# Mutating a nanobody against an OmpR/PhoB-type domain

The nanobody covered a patch of helices and adjoining loops on an OmpR/PhoB-type domain-containing protein from an Acidobacteriota bacterium. This surface combined a cluster of aromatic side chains with charged and polar ones. All structures and outcomes described here were predicted by computation, and none was measured.

Target sequence: MLARIRAALRRSPSSAVSSLRTFASPDLEIDFETRKVRAGTKNVRLTPKEFELLRYLVSQPGKPVPHRELLQAVWGPDYGDQTDYLRVFITHLRKKIEPNPAKPQYILTDPWVGYRFAGSTG

Starting nanobody: QVQLVESGGGLVQAGGSLRLSCAASGILSPDSIMAWYRQDPGKQRALVARITADGTTKYDDSVKGRFTISRDNAKNTVHLQMNSLKPEDTAVYYCNAFDIDEAEFYWGQGTQVTVSS

Folding the sequences together gives this model.
Amino acid sequence: MLARIRAALRRSPSSAVSSLRTFASPDLEIDFETRKVRAGTKNVRLTPKEFELLRYLVSQPGKPVPHRELLQAVWGPDYGDQTDYLRVFITHLRKKIEPNPAKPQYILTDPWVGYRFAGSTG
Amino acid sequence: QVQLVESGGGLVQAGGSLRLSCAASGILSPDSIMAWYRQDPGKQRALVARITADGTTKYDDSVKGRFTISRDNAKNTVHLQMNSLKPEDTAVYYCNAFDIDEAEFYWGQGTQVTVSS
Repeated sequence: MLARIRAALRRSPSSAVSSLRTFASPDLEIDFETRKVRAGTKNVRLTPKEFELLRYLVSQPGKPVPHRELLQAVWGPDYGDQTDYLRVFITHLRKKIEPNPAKPQYILTDPWVGYRFAGSTG
Repeated sequence: QVQLVESGGGLVQAGGSLRLSCAASGILSPDSIMAWYRQDPGKQRALVARITADGTTKYDDSVKGRFTISRDNAKNTVHLQMNSLKPEDTAVYYCNAFDIDEAEFYWGQGTQVTVSS
């Protein structure tokens, strides 16, 4: 069962990604303005790159994001082949934000493609 | 803040050996990945070998059986033992580290390896 995505939009002259203010579900809350994350009852410290990857996925809810696109979005246009590194990074991020990292419900793997954010409940 | 310094490159005859070394001047996370890349003229850098902190390795097919990557976690150093060198191995070799906690890639300045026939 996917958590429902709730977005609070601020008035902003920037892109659709920068207009996303919050994501909220029972087990995960993200404040994109303050960069604060709560997983369950705990405040979670994310590094800048961890937060940027999470923001990028959440801004495209339900869409598979290819490995190359994620690598480029977080580390820049000269990256794209480092899929083993991305896999380790995603595993690390899951340990911080998933209620059960072995059975993720927010950051999902799409085999052959990349990763997807699935932040709603049925 | 992490700087990578390579050494051990140079000129060697085909069939010979070289050992590349790379030292990190800062602290890498416990889960960091260290690697050697190479760059042929006019091409993008390509992975030669990488090694995780727990010692798991991956090699480009063209170097399997000839090159060995190793690391010393206490000293934050990585080495590439290059045996049975071929003229095709001629390239600039770069040390690379990915620090998972910082989510940052670090690159050395590169060291030239030239294999003469």

Residues were numbered sequentially along each chain, without an antibody numbering scheme. At the start, Ile33 of CDR1 and Phe98, Ile100, Ala103 and Phe105 of CDR3 lay against the target's aromatic cluster, which included Trp75, Tyr85 and Phe89. The binder's Arg50 and Lys58 formed salt bridges with target Asp84, and its Glu104 formed one with target Lys49.

Trial 1, D101H in CDR3, left the prediction about level, so the starting design remained the running best. Aspartate and histidine alike only grazed target Thr47 and His92, which suggested that the charge here mattered little.

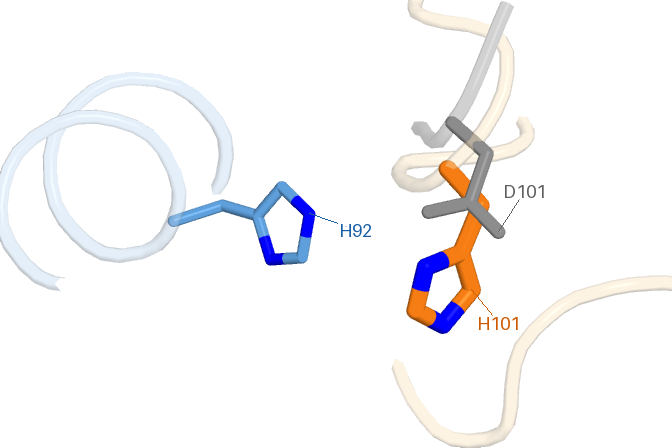
D101H near target His92, with the old side chain in gray, the new one in orange and target residues in blue. Dashes in these pictures mark polar contacts in a single prediction; some don't hold up in repeat predictions, and the text doesn't count them.

Trial 2, I100S/E102D in CDR3, was neither favored nor disfavored. Ile100 had rested on target Val88 and His92, which serine scarcely reached, so that packing appeared dispensable. The acid at 102 stayed peripheral, brushing target Thr47 instead of Lys49.

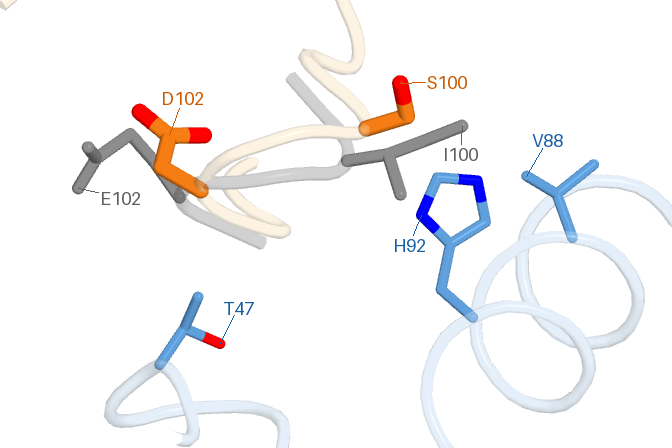
I100S/E102D with target Thr47, Val88 and His92.

Trial 3, A103Y/F105Y, came out behind in the prediction. Ala103 had fitted against target Lys49, Trp75 and Phe89, with a backbone hydrogen bond to Trp75, while Phe105 lay among target Trp75, Tyr79, Gln82 and Tyr85. The variant could not be placed reliably. Added bulk or a buried hydroxyl may have interfered at either site.

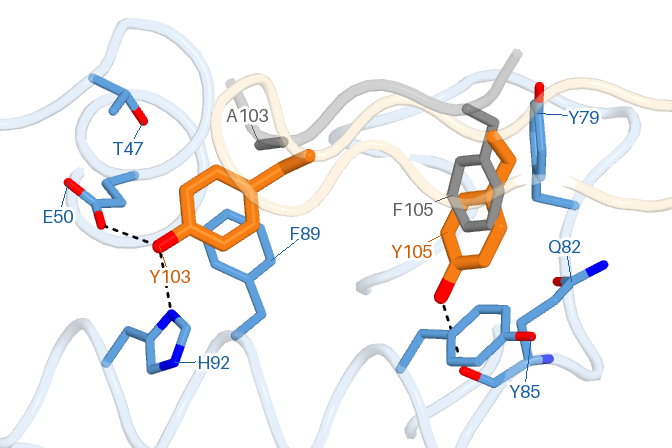
A103Y/F105Y among target residues including Glu50, Tyr79, Tyr85 and Phe89.

Trial 4, F98M, was expected to leave affinity about unchanged. The ring had contacted target Trp75 and Tyr85, whereas methionine reached Tyr85, Val88 and Phe89. Binder Phe105 also picked up target Phe89, so one set of hydrophobic contacts seemed to replace another.

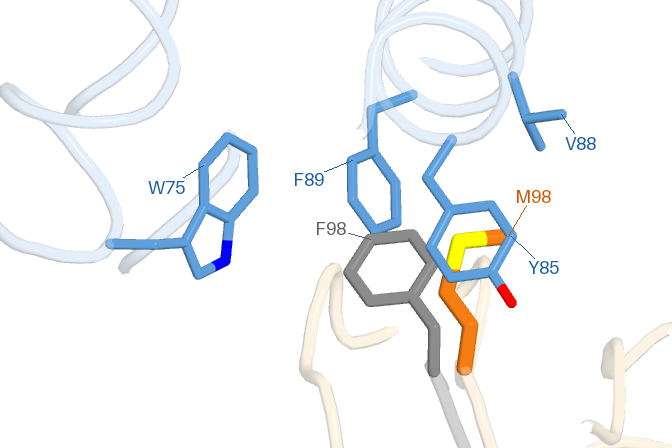
F98M with target Trp75, Tyr85, Val88 and Phe89.

Trial 5, A35L/R50G, was disfavored by the calculation. Ala35 in CDR1 had lightly touched target Tyr85, and Arg50 in CDR2 had paired with target Asp84. No dependable binding mode emerged. Glycine could not supply the salt bridge, and leucine may also have crowded the tyrosine.

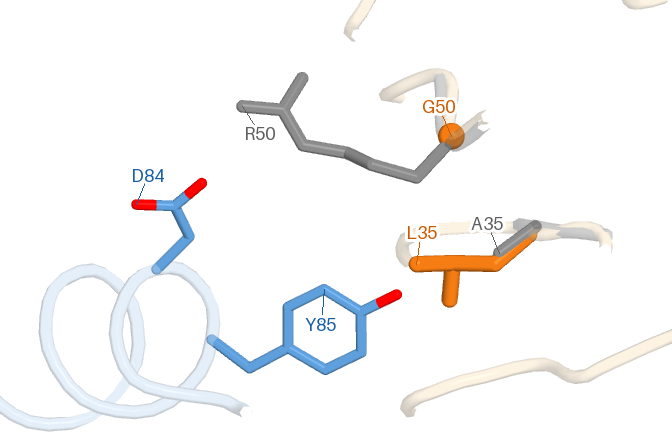
A35L/R50G laid onto the earlier design's pose, beside target Asp84 and Tyr85.

Trial 6, R50K, came out about even with the starting design. Lysine preserved the salt bridge to target Asp84 and settled against that residue and Tyr85. Either positive side chain apparently served here.

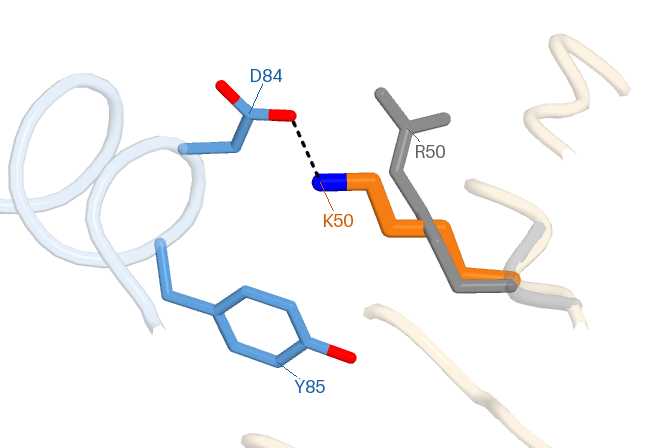
R50K with target Asp84 and Tyr85.

Trial 7, D99N/A103H in CDR3, was expected to enhance affinity and became the running best. Residue 99 had no lasting target contact in either form. His103 kept alanine's contacts with target Lys49 and Phe89 and the backbone hydrogen bond to Trp75. It no longer packed against Trp75, but reached target His92 and hydrogen-bonded to Glu50. A polar ring plausibly suited this partly aromatic, partly charged site, although the two mutations were not separated.

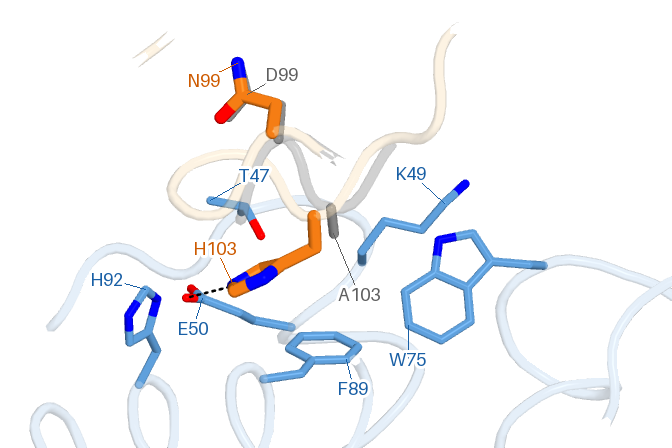
D99N/A103H with target Thr47, Lys49, Glu50, Trp75, Phe89 and His92.

Trial 8, E102T/H103T, was expected to reduce affinity. Glu102 had only skimmed target Lys49, while His103 had spanned target Lys49, Glu50, Phe89 and His92. The variant's placement was uncertain. A short, branched threonine probably could not match histidine's reach, though the lost charge at 102 may have contributed.

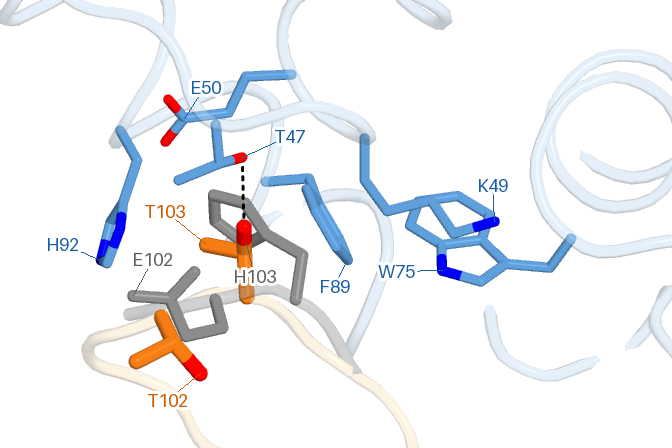
E102T/H103T near target Lys49, Glu50, Phe89 and His92.

Trial 9, I33L/R50N, fell behind the running best in the prediction. Ile33 had leaned on target Tyr85 and Arg50 had bridged to target Asp84, but the new contacts could not be assigned with confidence. As in trial 5, removal of the positive charge was a plausible cause, confounded by a second mutation.

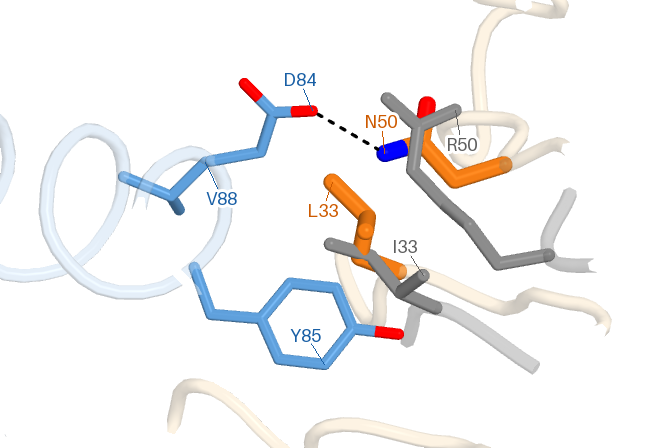
I33L/R50N with target Asp84, Tyr85 and Val88.

Trial 10, F98L/D101E, was favored by the calculation, and both mutations were carried forward. Leucine kept target Tyr85 and exchanged Trp75 for Phe89, while residue 101 still only grazed target Thr47. Framework Gln44 gained a hydrogen bond to target Arg68. Binder His103 gained packing and a hydrogen bond with target Thr47, losing its bond to Glu50 and its packing against His92, and binder Phe105 lost target Gln82. The smaller residue at 98 may have let the nanobody resettle, but neither mutation was tested alone.

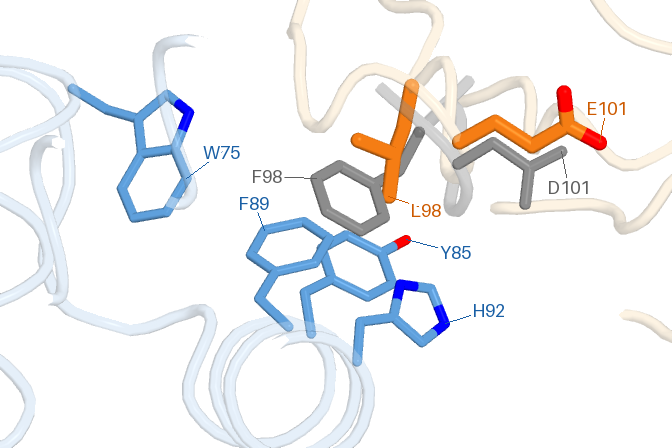
F98L/D101E with target Trp75, Tyr85, Phe89 and His92.

Trial 11, H103Y/F105Y, came out far behind in the prediction. His103 had hydrogen-bonded to target Thr47 and His92, and Phe105 had nestled among target Trp75, Tyr79, Tyr85 and Phe89. As in trial 3, the tyrosine pair gave no trustworthy arrangement, suggesting that at least one site could not accommodate a phenol.

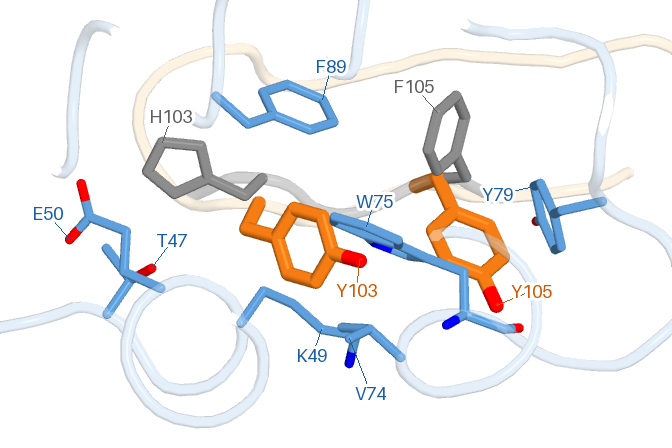
H103Y/F105Y laid onto the earlier design's pose, near target Thr47, Glu50, Trp75, Tyr79 and Phe89.

Trial 12, N99D/H103A, was strongly disfavored by the calculation. It undid trial 7 and left the complex poorly defined. Asn99 had made no persistent target contact, so loss of the histidine's hydrogen bonds to target Thr47 and His92 was the simpler explanation. An effect of residue 99 on loop shape remained possible.

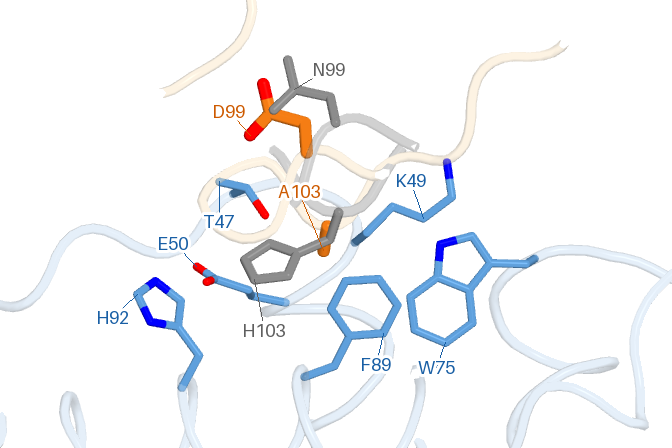
N99D/H103A with target Thr47, Lys49, Glu50, Trp75, Phe89 and His92.

Trial 13, K58N/F105L, was expected to reduce affinity greatly. In the running best, Lys58 of CDR2 made only glancing contact with target Asp84, whereas Phe105 sat within the aromatic cluster. The variant found no convincing fit. Leucine may have filled that space less well than a flat ring, although the lost lysine could also have mattered.

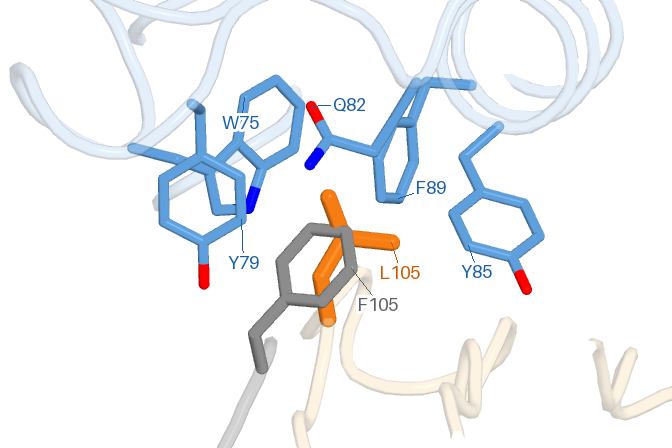
F105L with target Trp75, Tyr79, Gln82, Tyr85 and Phe89.

Trial 14, R50K/E104Q, came out behind in the prediction. Lys50 held the salt bridge to target Asp84 but lacked arginine's hydrogen bond and packing with Tyr85. In CDR3, neutral Gln104 lost the salt bridge to target Lys49 and hardly met it. The earlier tolerance of R50K pointed toward E104Q, but arginine had since acquired extra contacts, so both losses may have counted.

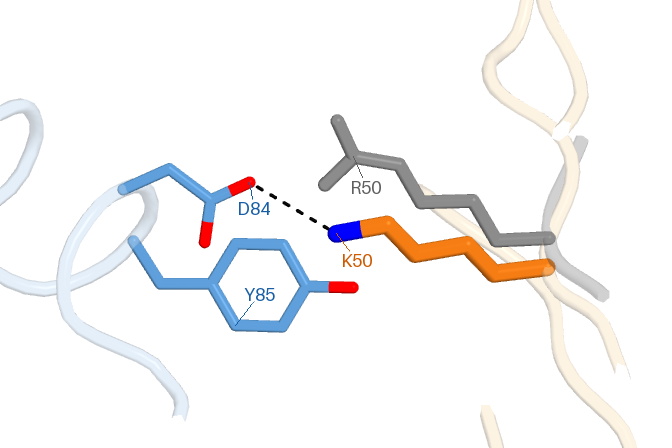
R50K beside target Asp84 and Tyr85.

Trial 15, L98M/E102D, was heavily disfavored by the calculation. Leu98 had rested on target Tyr85 and Phe89, and Glu102 had just brushed target Thr47 and Lys49. The variant's position was unresolved. Met98 and Asp102 had each been tolerated in earlier designs, and the contacts did not explain so large a drop.

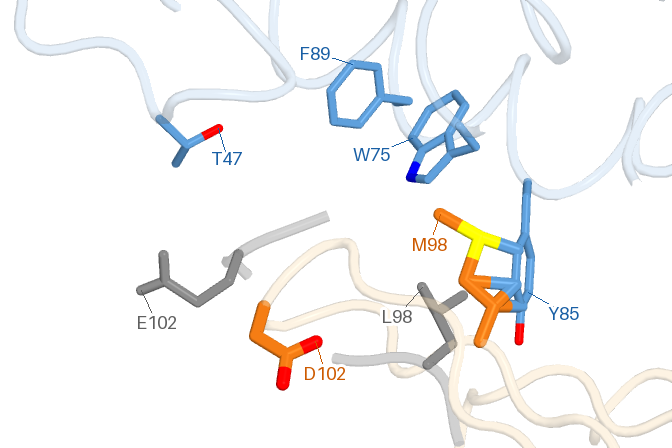
L98M/E102D with target Thr47, Trp75, Tyr85 and Phe89.

Trial 16, L98V, came out ahead in the prediction and became the running best. Valine kept target Tyr85 but gave up Phe89. Framework Leu47 gained a backbone hydrogen bond to target Asp81, and binder Ile100 and Phe105 gained packing against target Tyr85 and Gln82, respectively. Binder Arg50 no longer lay against that tyrosine. The compact side chain may have helped by letting other parts of the nanobody approach more closely.

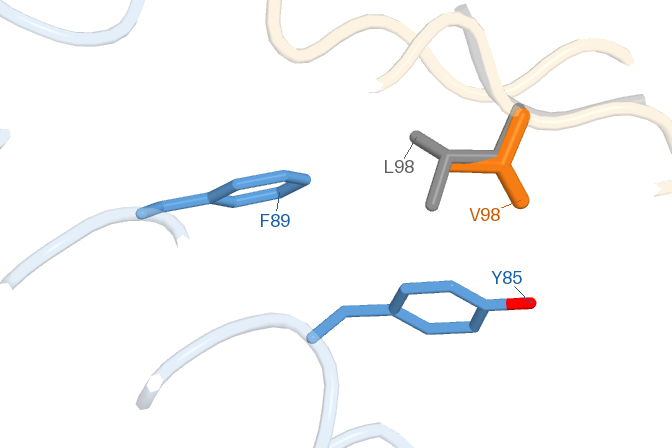
L98V with target Tyr85 and Phe89.

Trial 17, I100W, was expected to reduce affinity. Tryptophan extended isoleucine's contact with target Tyr85 to Val88 and Phe89. Binder Val98 also reached target Phe89, and binder Tyr37 hydrogen-bonded to target Gln82. However, the binder lost the hydrogen bonds from Gln44 to the backbone of target Tyr79 and from Leu47 to target Asp81, along with the salt bridge from Lys58 to target Asp84. The bulky ring seemed to gain local packing by shifting the nanobody away from these polar partners.

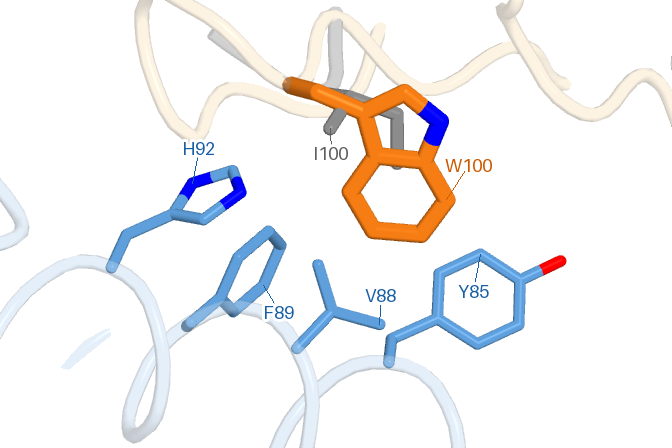
I100W with target Tyr85, Val88, Phe89 and His92.

The best design overall was that of trial 16, carrying F98V/D99N/D101E/A103H. It came out far ahead of the start in the prediction, with a confidently modelled interface.

Final nanobody: QVQLVESGGGLVQAGGSLRLSCAASGILSPDSIMAWYRQDPGKQRALVARITADGTTKYDDSVKGRFTISRDNAKNTVHLQMNSLKPEDTAVYYCNAVNIEEHEFYWGQGTQVTVSS

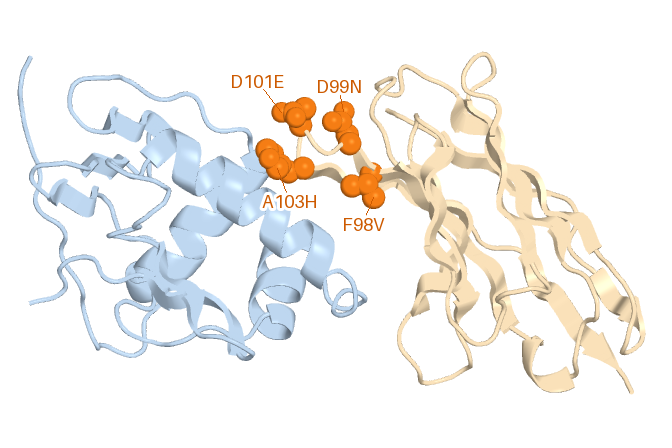
The whole final complex, with the target in pale blue, the binder in pale orange and the side chains that differ from the start as orange spheres.

Overall, the predictions favored a CDR3 fitted closely to the target's aromatic cluster. That meant a compact hydrophobic residue at 98 against target Tyr85, phenylalanine at 105 among the rings, and histidine at 103, introduced together with Asn99, hydrogen-bonding to target Thr47, Glu50 and His92. Around this core, the favored design had positive side chains at 50 and 58 facing target Asp84, and a negative one at 104 facing target Lys49. Framework Gln44, Leu47 and Trp107 added hydrogen bonds to the target's Arg68, Tyr79 and Asp81 region, while binder positions 101 and 102 stayed peripheral. The predictions argued against tryptophan at 100 and, on the evidence of paired mutations only, against tyrosines at both 103 and 105, small replacements for His103, leucine at 105, Met98 combined with Asp102, and removal of the charge at 50 or 104.